The target is the bacterial 30S ribosomal protein S5 alanine N-acetyltransferase.

Target sequence: MSDKESNSILTGQLVLLRHPIESDRDEFVALRQASREHLEKWEPIMPDADPFGVGCFDREIENHNTEREQRWVIIENTTGKIAGRITLGNIERGPFNNGRFGYWLGSGFEGKGYMFEALTLAVGHAFASRDDGGLGLHRVCANIVPSNERSRALLERVGFVKEGYSEKYLQIRGVYEDHERWAMTAEMMNES

Starting minibinder: DDDLDENGESAAARRRRRRWRRLFRKLAKPAAKNARKRIRNGLGSEEQLAAARPWLKFLLKQLQ

All structures and effects on binding described here come from a prediction model, not from laboratory measurement.

The first variant, R21K+F24L+A31I, is expected to be a much weaker binder than the starting design, which serves as the initial template. In the template's first helix, R21 forms a salt bridge with target E191, F24 lies against target G124 and M189, and A31 sits over target G12. The variant has no reliable placement on the target. A shorter cation, a lost aromatic ring and added bulk facing a glycine are all plausible causes, and they cannot be separated here.

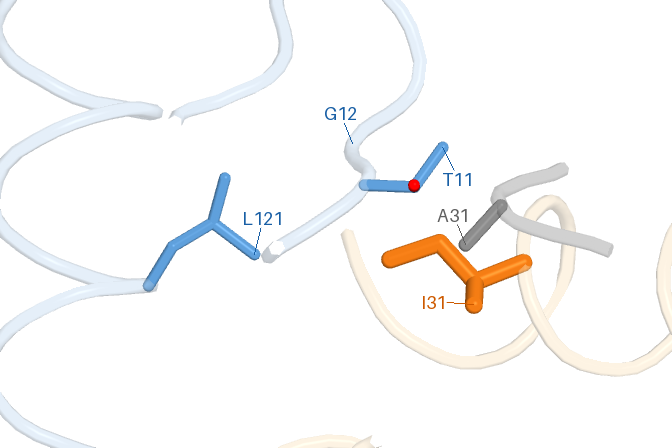
A31I beside target T11, G12 and L121, with the old side chain gray, the new one orange and the target's residues blue. Dashes in these pictures mark polar contacts in a single prediction; the discussion ignores those that don't recur across predictions.

N34S+L43N+W55S is also expected to hurt badly. Binder N34 hydrogen bonds to the backbone of target G12 and Q13, and L43, in a binder loop, touches target T79. W55, in the second helix, covers target L10, T11, L121, G124 and H125 and hydrogen bonds to the T11 backbone. Serine could replace little of that surface, making W55S the leading suspect for the loss of a defined complex, though it is not tested alone.

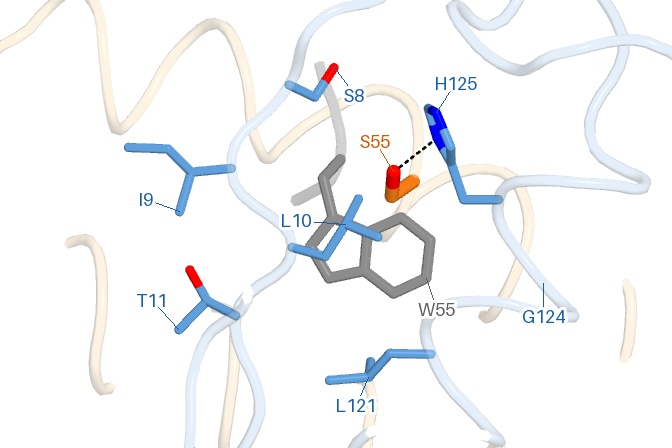
W55S with target S8 to T11, L121, G124 and H125.

With N34T, the design is more likely to bind, by the model. The threonine gives up the hydrogen bonds to target G12 and Q13 and rests against target T11. Elsewhere, binder F58 gains contact with target G124, while binder A51 loses a backbone hydrogen bond to target I9. The new nonpolar contacts may outweigh the lost polar ones, although the balance is not obvious. This variant becomes the template.

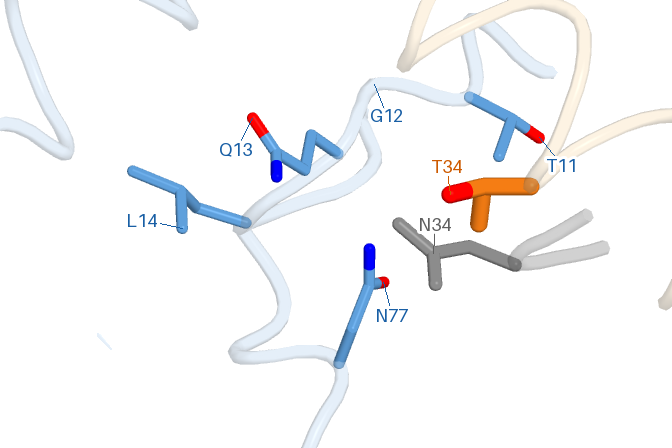
N34T with target T11 to L14 and N77.

R38M is expected to weaken binding sharply. Binder R38 only grazes target T11 and L16, yet with methionine the model cannot settle on a binding position. Such slight contacts do not explain the result. The arginine may matter through its charge or through the binder's own structure.

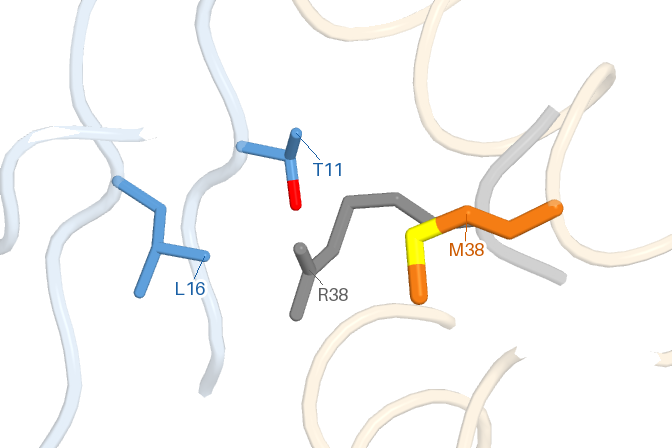
R38M, laid onto the template's pose, near target T11 and L16.

The model finds R19N+A31M+W55F far less likely to bind. In this template, binder R19 merely brushes target E156, while A31 and W55 keep their places at target G12 and around target T11. Phenylalanine is aromatic but lacks the ring NH with which tryptophan donates a hydrogen bond, and methionine needs much more room than alanine. Either could contribute, as could the lost charge, but no dependable complex remains to show which.

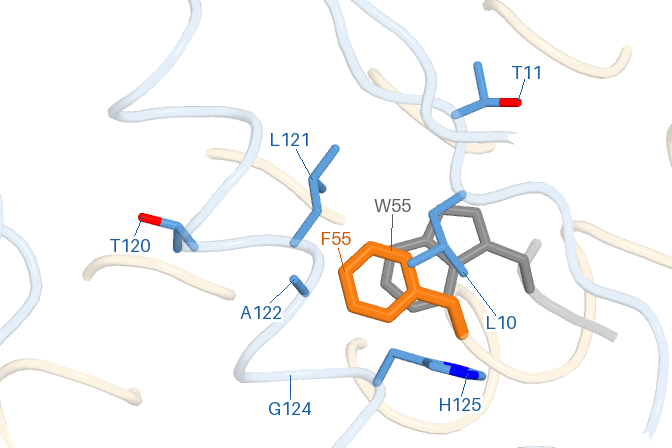
W55F, laid onto the template's pose, among target L10, T11, T120 to A122, G124 and H125.

For R19A+A52V+F58Y, the expectation is again a much weaker binder, with no clear docking position. Binder R19 and A52 make only glancing contacts, with target E156 and I9 respectively. Binder F58 is more deeply engaged, against target G124, A128, D132 and M189. A tyrosine hydroxyl might be hard to accommodate there, but the other changes may share the blame.

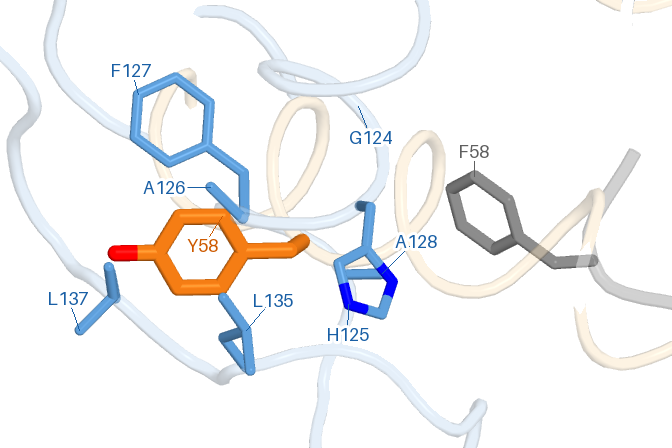
F58Y, laid onto the template's pose, near target G124 to A128, L135 and L137.

W20N is expected to hurt this template greatly. Binder W20 spreads over target T120, V123, M184, M188 and M189, a largely hydrophobic patch that a small polar amide cannot cover. The model no longer places the binder with any certainty, which suggests that this template depends on the tryptophan's contacts.

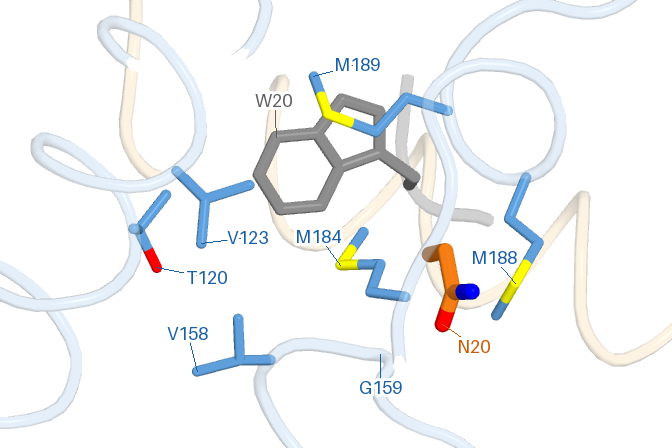
W20N with target T120, V123, V158, G159, M184, M188 and M189.

R19Y leaves the design much less likely to bind, by the model, and its position on the target becomes uncertain. The arginine's faint contact with target E156 is too little to account for this. Attraction to that acidic side chain may extend beyond direct contact, and a neutral ring would forfeit it.

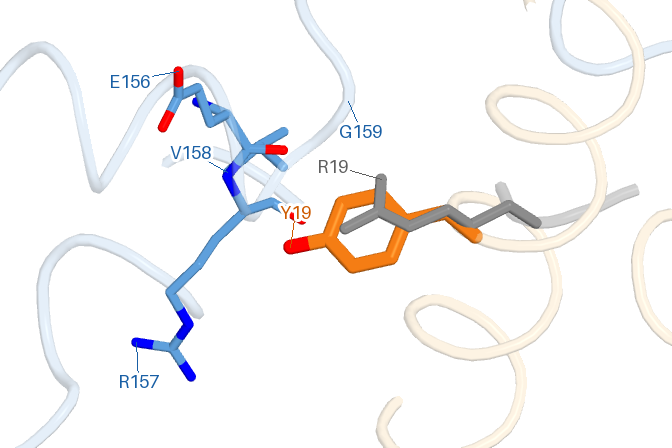
R19Y beside target E156 to G159.

T34N+R40E+P54V is expected to be a stronger binder. The restored N34 trades contact with target T11 for its earlier hydrogen bonds to the G12 and Q13 backbone. Binder position 40 makes no lasting contact as either residue, and V54 skims target D132 and G133, much as proline skimmed D132. Binder F24 now reaches target L121 and binder E47 hydrogen bonds to target N7, while binder R21 loses its salt bridge.

This variant becomes the template. It differs from the start only by R40E+P54V, so that pair is beneficial in the model. Removing proline may regularize the second helix, and glutamate may ease repulsion in a very basic first helix, but neither effect is isolated.

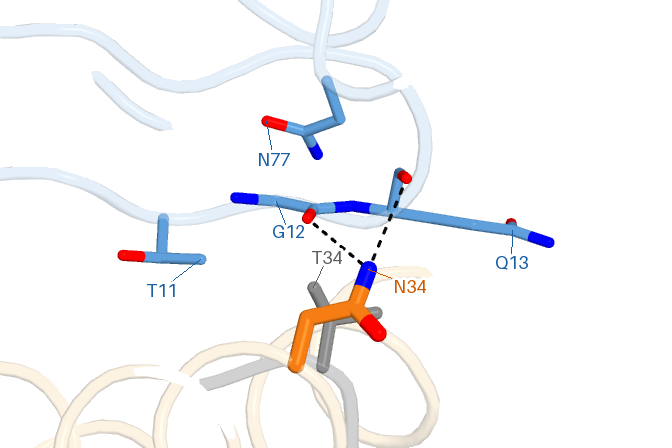
T34N with target T11 to Q13 and N77.

R16Q+R19F+A51Y is expected to hurt. Binder Q16 leaves the arginine's contact with target V161, touches target M188 and hydrogen bonds to the target G159 backbone. F19 loses the arginine's hydrogen bond to the target R157 backbone and only skirts R157 to G159. Y51 meets target S8 and I9, as alanine did. Binder W20 and L27 gain contact with target M188 and F116 respectively, but the bond from E47 to target N7 disappears. The lost hydrogen bonds and positive charges may outweigh these gains.

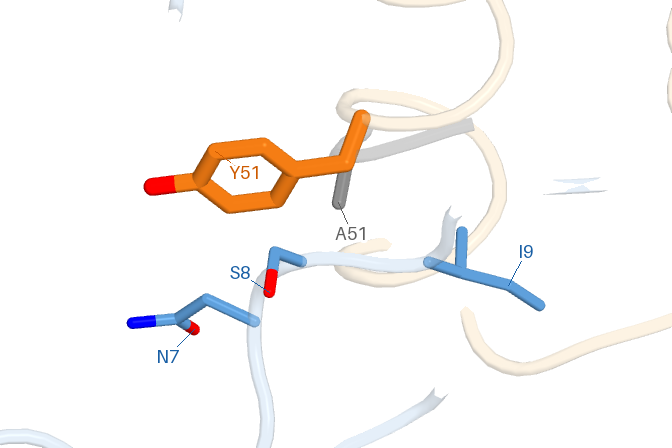
A51Y beside target N7, S8 and I9.

By the model, A31F+A51Y+L59I is far less likely to bind. Large rings replace the binder alanines facing target G12 and target S8 and I9, while the change at L59 affects only a marginal contact with target T11. No convincing complex forms. Because Y51 was compatible with a defined complex in the previous variant, suspicion falls more on F31, though L59I is not cleared.

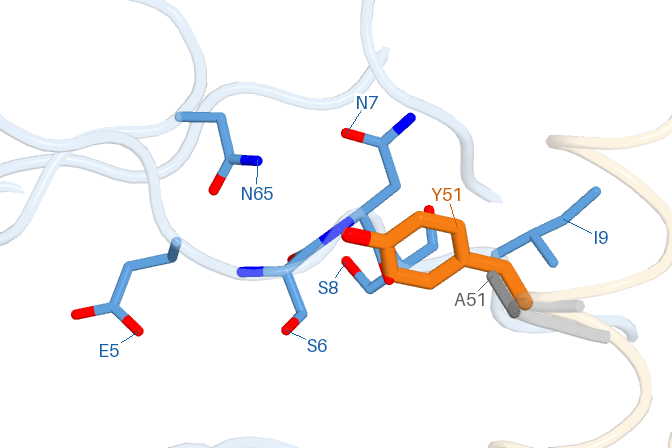
A51Y, laid onto the template's pose, near target E5 to I9 and N65.

V54K is expected to make little difference. Like valine, the lysine stays at the fringe of target D132 and G133, and it also brushes target S6. It forms no salt bridge with D132, and binder W20 loses contact with target T120. Position 54 appears exposed enough to accept either side chain, and the template keeps valine.

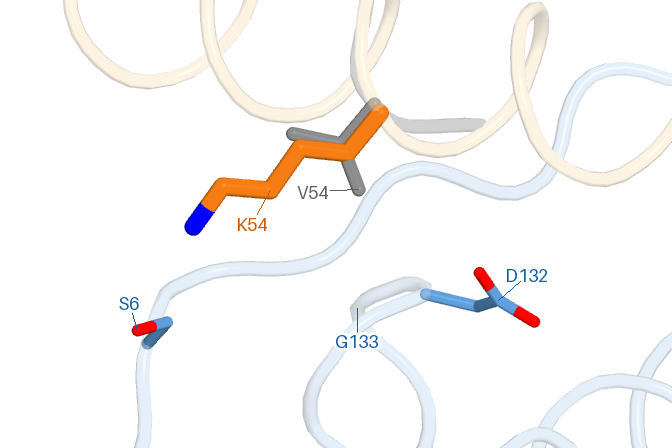
V54K near target S6, D132 and G133.

R25N+R38K+V54P is expected to be a far weaker binder, without a settled position on the target. Binder R25 has no persistent target contact, R38 lightly touches target I9, T11 and L16, and V54 is peripheral, so contacts explain little. Proline may undo part of the earlier gain, although the starting design docked with it. If R38K is responsible, then together with R38M it would suggest a need for arginine itself and not just a positive charge.

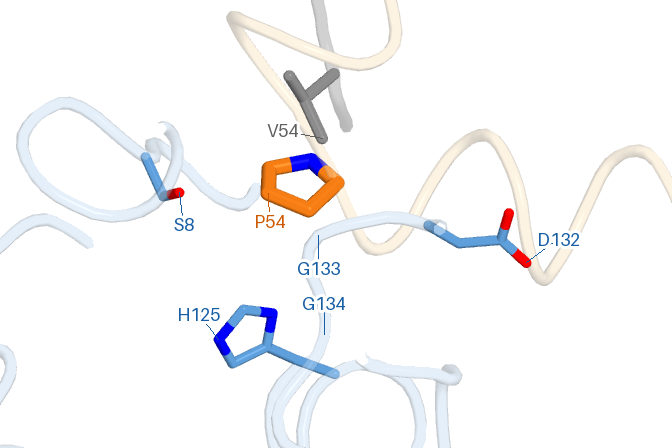
V54P, laid onto the template's pose, near target S8, H125 and D132 to G134.

On its own, A31L is expected to hurt severely. The binder's alanine methyl group fits against target G12, and with leucine the model finds no trustworthy arrangement. Glycine lets a helix approach the target backbone closely, so a larger side chain probably forces the two apart. The same crowding would fit the earlier variants carrying isoleucine, methionine or phenylalanine here.

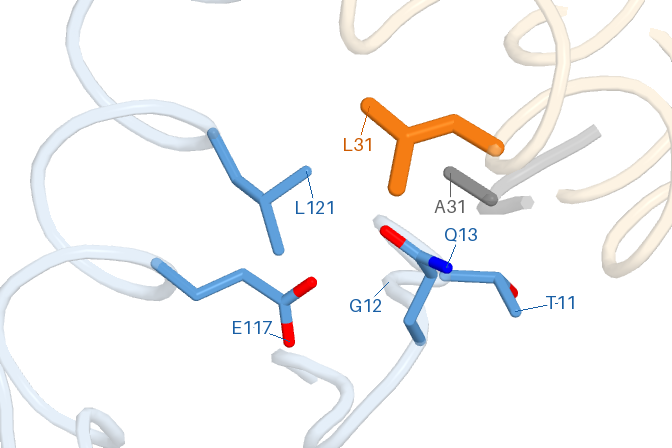
A31L with target T11 to Q13, E117 and L121.

W20N, made on the current template, is expected to help. The binder gives up the tryptophan's contacts with target T120, V123, M184 and M189, and N20 hydrogen bonds to the backbone of target M188. Binder R17 gains a hydrogen bond to the target E187 backbone and contacts with M189 and N190. The smaller residue may let the helix draw closer to the target's C-terminal end.

The same change was strongly unfavorable in the template with T34, R40 and P54. One inference is that the current template holds its position well enough to exchange hydrophobic cover for polar contacts. The change is kept.

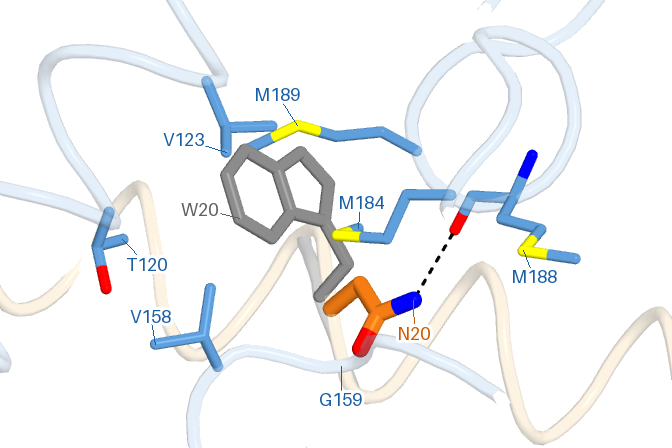
W20N with target T120, V123, V158, G159, M184, M188 and M189.

This variant is the best design overall. It carries W20N+R40E+P54V relative to the start, has a confidently modelled interface and is expected to be a much stronger binder.

Final sequence: DDDLDENGESAAARRRRRRNRRLFRKLAKPAAKNARKRIENGLGSEEQLAAARVWLKFLLKQLQ

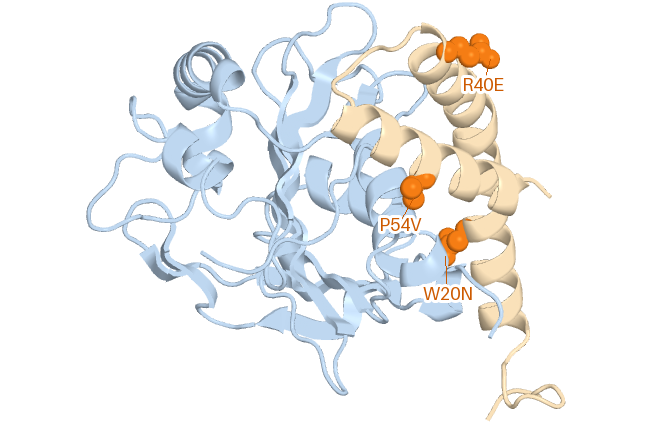
The final complex, with the target pale blue, the binder pale orange and the side chains that differ from the start as orange spheres.

For this target, the predictions favor a hydrophobic center on the helix running from target F116 to H125. Binder L23, F24 and L27 supply it from the first helix and W55 and F58 from the second, with W55 also hydrogen bonding to the target T11 backbone. Replacements of F24, W55 and F58 all fared poorly, though only in combination with other changes. Binder position 31 should stay small opposite target G12. Beside it, N34 bonds to the target backbone, and threonine is a workable alternative.

At the edges, the predictions favor polar side chains: binder R17 and N20 at the backbone of target E187 and M188, R19 at the R157 backbone, R21 at N190, E47 at N7 and K61 paired with D132. Asparagine at binder position 20 is favored only alongside N34, E40 and V54, and position 54 otherwise tolerates lysine. The clearest things to avoid are bulk at position 31 and replacing R19 or R38, whose modest contacts understate their predicted importance.